# Designing a minibinder against ribosome-recycling factor

The target is ribosome-recycling factor from Roseiflexus sp.

Target sequence: MVNDVLREAESRMKKATEALRNHLATIRTGRASPALVEHLHVEAYGATLPLNQLATITVPEPRLLVIQPFDANTVKAISKAIMNSELGITPTDDGRVIRLAIPQLTEARRKELTKLVRARVEESKIALRNIRREALEDLRDLEHEKMISEDEHRRAQEKLQELTDRFVRELDHIGATKEAEVMEI

Starting binder sequence: GEPSFAARMLATFKMFIERGADAESLRQGYENNRETHKKKENREMYGMSEEEAERAFAELDALLRALEAQ

All structures and binding effects described here come from computation, not from measurement.

## 1. Met9Phe

Met9, in the binder's first helix, rests against target Phe70, and this candidate replaces it with phenylalanine. Applied to the starting design, Met9Phe is predicted to disfavor binding.

No reliable bound arrangement emerges, so the new contacts are unknown. Two aromatic rings can pair well, but flexible methionine probably fits a space here that a rigid ring cannot. The starting design remains the running best.

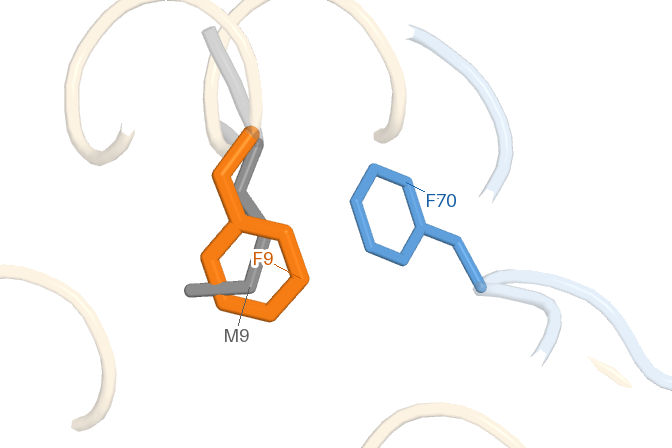
Met9Phe beside target Phe70, with the old side chain in gray, the new one in orange and the target in blue. These views use one predicted model apiece and draw its polar contacts as dashes; the text goes by what most predictions agree on, which may be fewer bonds.

## 2. Gln28Glu

Binder Gln28, in helix 2, lies against target Ala72 and Arg96. As a result of Gln28Glu, predicted affinity is neither appreciably gained nor lost.

The glutamate keeps the Ala72 contact and forms a salt bridge with Arg96. Pairing charges costs each some of its favorable contact with water, which may cancel the benefit. The running best keeps glutamine.

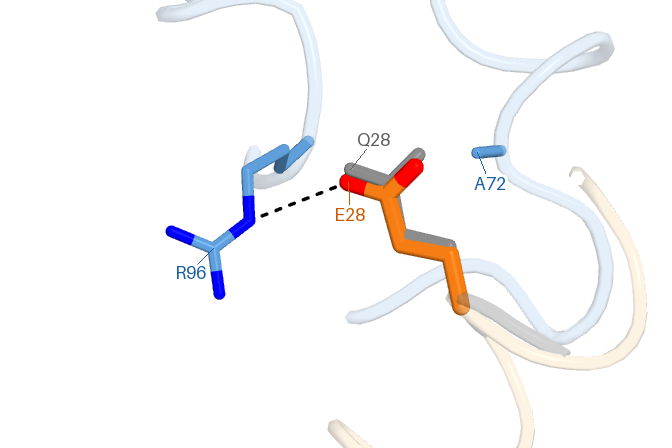
Gln28Glu with target Ala72 and Arg96.

## 3. Asn33Tyr

Asn33, in binder helix 2, hydrogen-bonds to target Thr56 and the backbone of Gln68 and Pro69, and also touches Phe70. The computed consequence of Asn33Tyr for complex formation is a large loss.

The variant cannot be placed on the target with confidence. Asparagine's compact amide both donates and accepts hydrogen bonds, and a bulky tyrosine probably cannot reproduce that geometry. Asn33 stays.

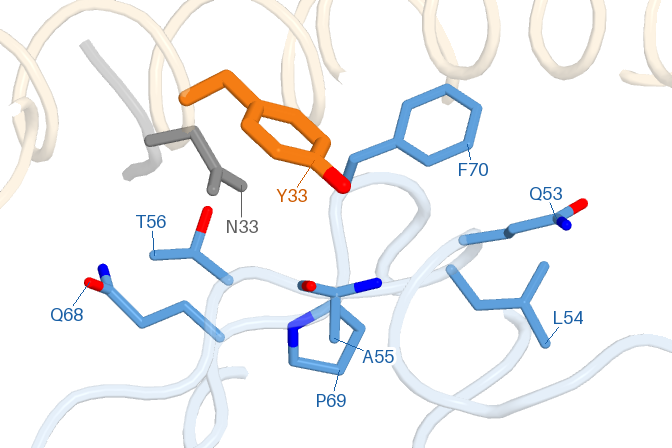
Asn33Tyr among target residues including Thr56, Gln68, Pro69 and Phe70.

## 4. Phe5Ser and Ala21Gly

Binder Phe5, in helix 1, leans on target Thr56 and Phe70, while binder Ala21, in the following loop, meets target Tyr45. Carrying Phe5Ser and Ala21Gly, the binder is expected to bind worse than the running best.

Its position on the target becomes uncertain. Both substitutions remove nonpolar surface, and glycine may also loosen the loop, so either could be responsible. Neither is kept.

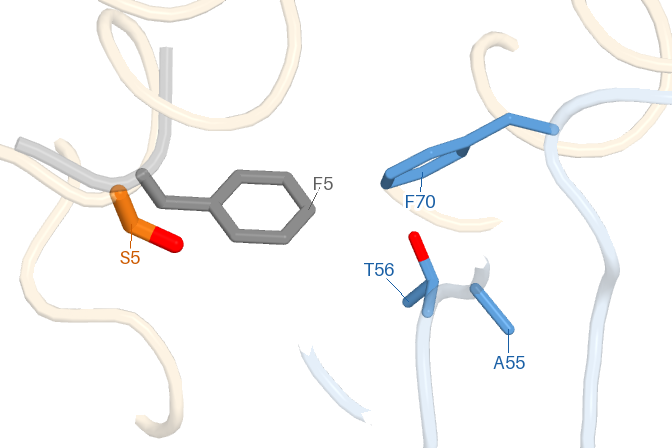
Phe5Ser with target Ala55, Thr56 and Phe70.

## 5. Asn33His

This candidate puts histidine in place of binder Asn33, the hydrogen-bond partner of target Thr56, Gln68 and Pro69. In the Asn33His variant, modelled recognition of the target is far poorer than in the running best.

No dependable complex is obtained. Histidine can donate and accept hydrogen bonds, so its result, together with tyrosine's, suggests that polarity is insufficient without asparagine's size and shape. Asn33 is retained.

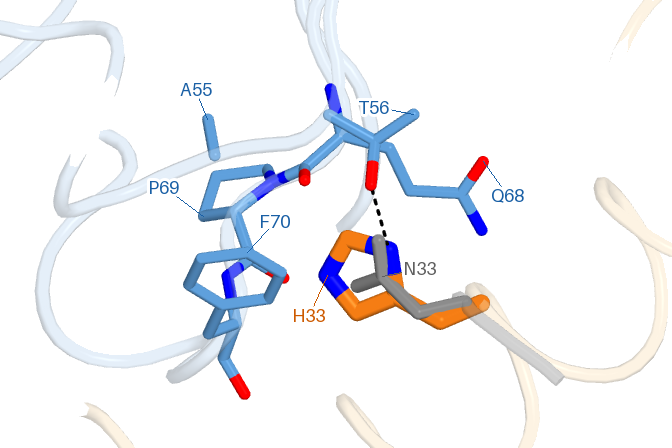
Asn33His with target Thr56, Gln68, Pro69 and Phe70.

## 6. Thr12Lys

Thr12, in binder helix 1, hydrogen-bonds to the backbone of target Gln53 and sits against target Phe70. The Thr12Lys variant's predicted binding falls far short of the running best.

The binder finds no well-defined placement. Threonine offers a hydroxyl and a methyl close to its backbone, suiting a snug, partly polar site, whereas lysine probably brings too much length and a charge that is costly to bury. Thr12 stays.

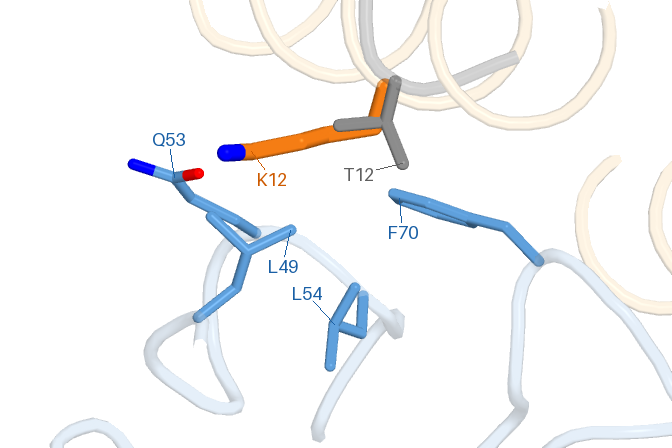
Thr12Lys laid onto the earlier design's pose, with target Leu49, Gln53, Leu54 and Phe70.

## 7. Glu54Arg

Binder Glu54 lies in helix 4 and has no persistent contact with the target. Applied to the running best, Glu54Arg strongly favors binding in the prediction.

The arginine has no persistent target contact either, and binder Asn32 loses its hydrogen bond to target Arg96, so the contacts do not explain the gain. Reversing the charge might alter long-range electrostatics or the stability of the binder's fold. This candidate becomes the running best.

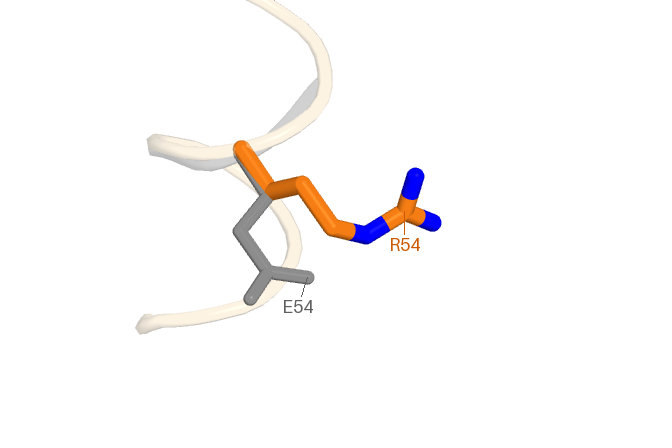
Glu54Arg, with no target residue near enough to be drawn.

## 8. Asp22Leu and Leu26Gly

Binder Asp22, in the loop before helix 2, only grazes target Tyr45 and Asn73, while Leu26, within that helix, rests on target Asp71. As a result of Asp22Leu and Leu26Gly, much predicted affinity is lost.

The modelled complex is too uncertain to supply contacts. Aspartate often stabilizes the start of a helix, and glycine both removes packing and weakens helices, so either change could unsettle helix 2. Both are discarded.

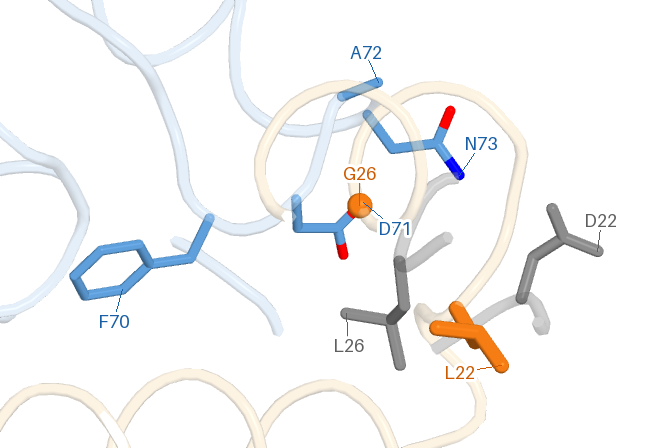
Leu26Gly and Asp22Leu laid onto the earlier design's pose, with target Phe70, Asp71, Ala72 and Asn73.

## 9. Asn42Asp and Tyr46Trp

In binder helix 3, Asn42 touches target Thr58. Binder Tyr46 lies along target Thr56 and Ile57 and hydrogen-bonds to the latter's backbone. For complex formation, Asn42Asp and Tyr46Trp together mean a large computed loss.

No trustworthy binding geometry results. Tryptophan lacks tyrosine's hydroxyl and may fit poorly against this target strand, though the aspartate's new charge could also contribute. The running best is unchanged.

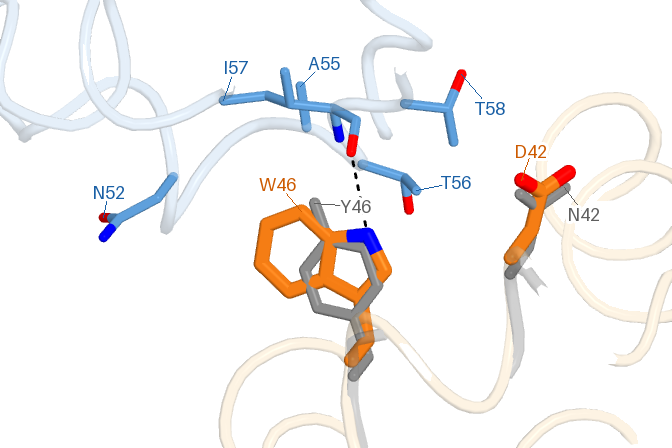
Tyr46Trp and Asn42Asp with target residues including Thr56, Ile57 and Thr58.

## 10. Phe13Tyr and Ser25Val

Binder Phe13, in helix 1, contacts target Phe70. Binder Ser25, in helix 2, hydrogen-bonds to target Asp71 and Asn73, and its backbone bonds to that of target Ala72. Carrying Phe13Tyr and Ser25Val, the binder is predicted to bind far worse than the running best.

Where it would sit is unclear. Tyrosine may push a hydroxyl into nonpolar surroundings, while branched valine removes one and may crowd the neighboring backbones. Their effects cannot be separated, and neither goes forward.

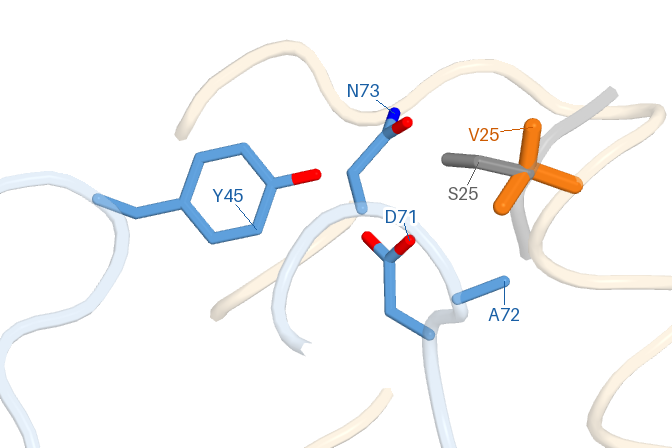
Ser25Val with target Tyr45, Asp71, Ala72 and Asn73.

## 11. Ser25Gly and Gln28Glu

Both positions lie in binder helix 2, where Ser25 bonds to target Asp71, Ala72 and Asn73, and Gln28 meets target Ala72 and Arg96. With Ser25Gly and Gln28Glu, modelled recognition of the target improves over the running best.

Gly25 gives up serine's side-chain bonds but keeps the backbone bond to Ala72. Glu28 adds a salt bridge to Arg96, and binder Asp22 gains a hydrogen bond to target Asn73. Glycine may let this end of the helix settle closer. Gln28Glu alone is neutral in the starting design, which hints at a role for glycine or the combination, but Ser25Gly is not tested alone. Both enter the running best.

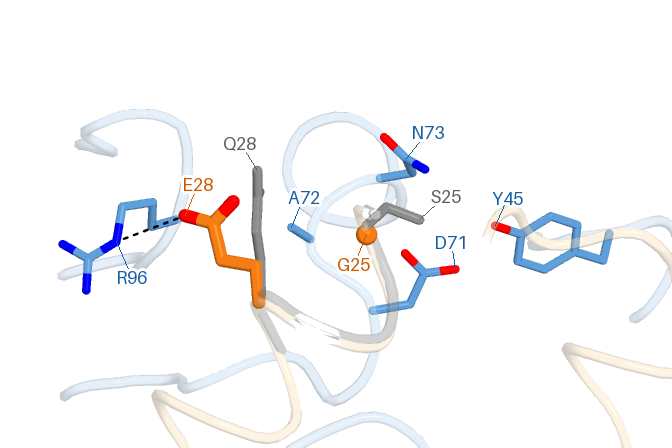
Ser25Gly and Gln28Glu with target Asp71, Ala72, Asn73 and Arg96.

## 12. Arg19Asn and Gly25Glu

Arg19, in binder helix 1, lies against target Tyr45 and hydrogen-bonds to its backbone, while binder Gly25 holds the backbone bond to target Ala72. In predicted binding, the variant with Arg19Asn and Gly25Glu greatly underperforms the running best.

It yields no convincing bound structure. Asparagine may be too short to reach Tyr45, and glutamate may be crowded or repelled near target Asp71. Either could account for the loss, and both are dropped.

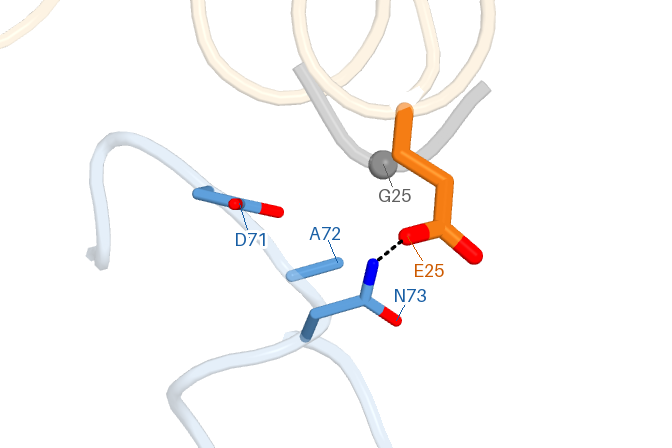
Gly25Glu with target Asp71, Ala72 and Asn73.

## 13. Arg8Gln

Binder Arg8, in helix 1, makes only glancing contact with target Asn52. Applied to the running best, Arg8Gln is predicted to favor binding.

The glutamine just brushes target Gln53, so contacts offer little explanation. A shorter, neutral side chain may be easier to accommodate at this polar edge. The substitution joins the running best.

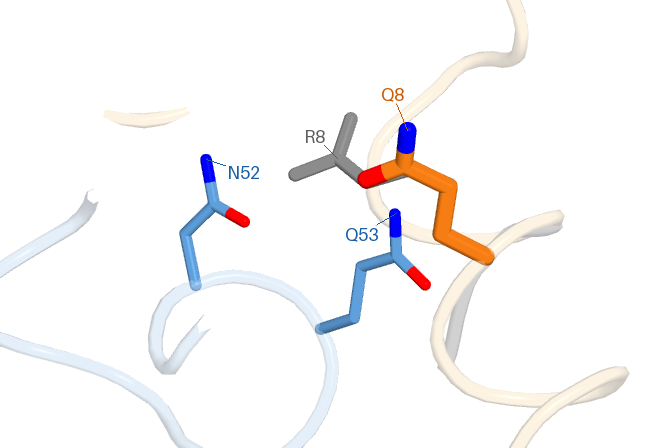
Arg8Gln with target Asn52 and Gln53.

## 14. Leu26Tyr

Leu26, in binder helix 2, sits against target Asp71. As a result of Leu26Tyr, computed affinity toward the target falls.

The tyrosine reaches target Phe70 as well as Asp71. Binder Arg19 gains a hydrogen bond to the backbone of target Gly46, and binder Asn32 and Thr36 add contacts with target Gln68. However, binder Thr12 and Phe13 lose target Phe70, and binder Phe5 loses target Thr56. The larger ring seems to displace helix 1, whose packing may be worth more than the additions. Leu26 stays.

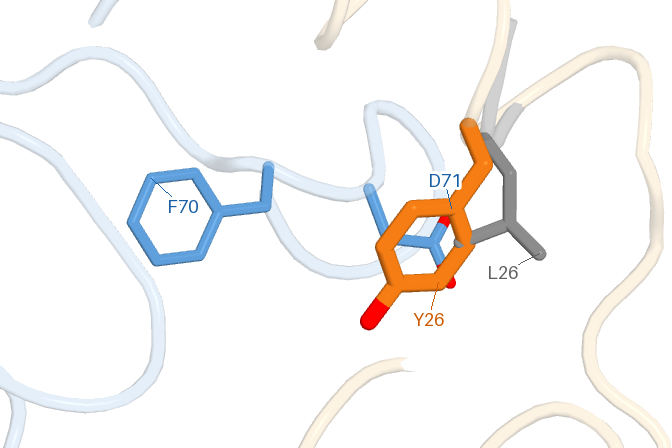
Leu26Tyr with target Phe70 and Asp71.

## 15. Asn32Val

In the running best, binder Asn32 in helix 2 again hydrogen-bonds to target Arg96. The predicted consequence of Asn32Val for complex formation is essentially no difference.

Valine nestles against target Gln68, Arg96 and Val97, while binder Thr36 trades its hydrogen bond to target Gln68 for packing. Nonpolar contact apparently compensates for the lost polar bonds. The running best keeps asparagine.

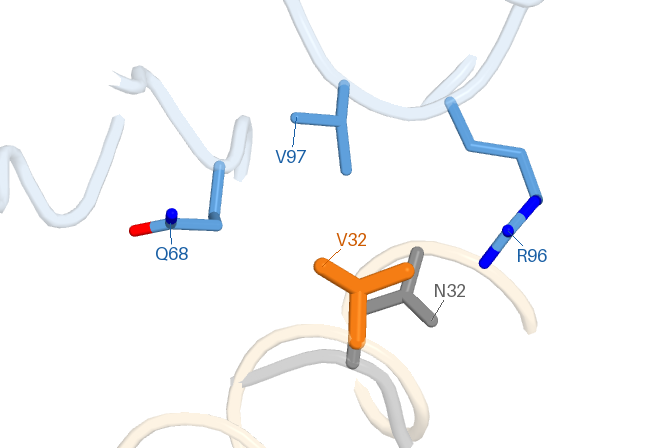
Asn32Val with target Gln68, Arg96 and Val97.

## 16. Phe5Val and Asp22Ser

Binder Phe5 lies against target Thr56 and Phe70, and binder Asp22 hydrogen-bonds from its loop to target Asn73. Carrying Phe5Val and Asp22Ser, the binder is expected to bind far worse than the running best.

Ser22 preserves the bond to Asn73, but Val5 makes no lasting target contact. Losing the ring is a plausible cause, consistent with the candidate containing Phe5Ser, although neither candidate isolates position 5. Both substitutions are set aside.

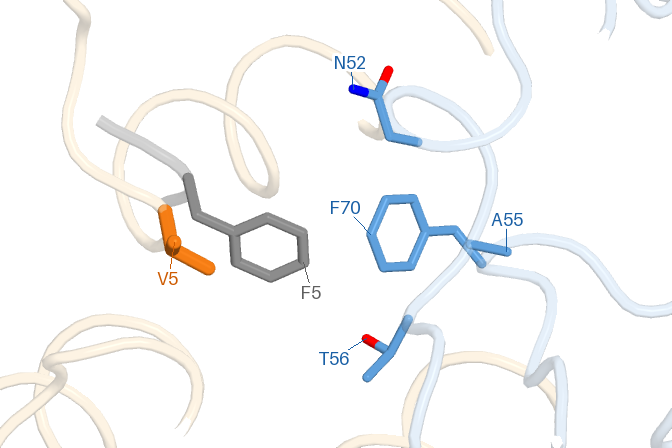
Phe5Val with target Asn52, Ala55, Thr56 and Phe70.

## 17. Gly29Gln

Gly29, in binder helix 2, lightly touches target Pro69 and Phe70. In the Gly29Gln variant, predicted recognition is far poorer than in the running best.

The binder can no longer be positioned reliably. Glycine's sparse contacts can be misleading: the helix probably passes so close to the target that glutamine has no room. Gly29 stays.

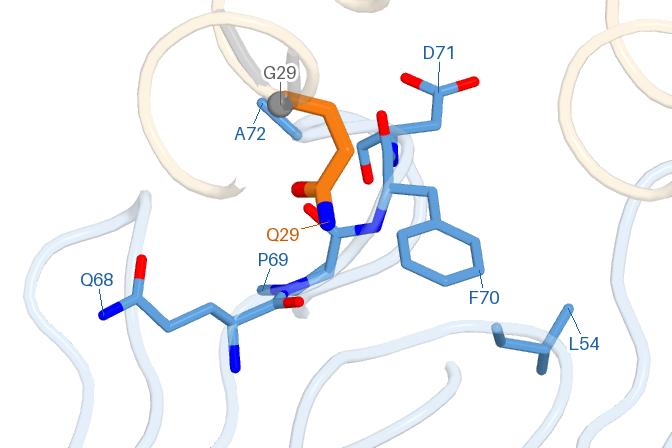
Gly29Gln laid onto the earlier design's pose, with target residues including Pro69, Phe70 and Asp71.

## What this target wants from a binder

The best design overall is candidate 13, which carries Arg8Gln, Ser25Gly, Gln28Glu and Glu54Arg. It is predicted to bind far better than the starting design, and its interface is modelled with confidence.

Final binder sequence: GEPSFAAQMLATFKMFIERGADAEGLREGYENNRETHKKKENREMYGMSEEEARRAFAELDALLRALEAQ

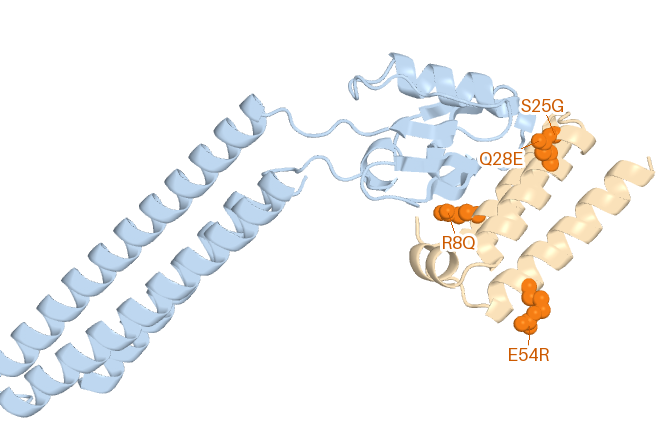
The whole final complex, with the target in pale blue, the binder in pale orange and side chains that differ from the start as orange spheres.

The predictions favor a largely nonpolar helix 1 face around target Phe70, built from binder Phe5, Met9, Thr12 and Phe13. Flexible methionine is preferred to phenylalanine at position 9, compact threonine to lysine at 12, and probably a large ring to a small side chain at 5. Nearby, binder Phe16, Arg19 and Ala21 surround target Tyr45, though none is varied alone.

Along binder helix 2, the predictions favor a close fit: glycine at 29, probably glycine at 25 alongside Glu28, medium-sized leucine at 26, and asparagine at 33 to bond with target Thr56 and the nearby backbone. In helix 3, Tyr46 supplies another hydrogen bond to the target's backbone. Position 32 is more tolerant, accepting asparagine or valine.

At the binder's margins, the predictions favor glutamine at 8 and arginine at 54, for reasons the contacts leave open. They argue against adding bulk at the center of the interface, and against gaining new contacts at the expense of the packing around target Phe70.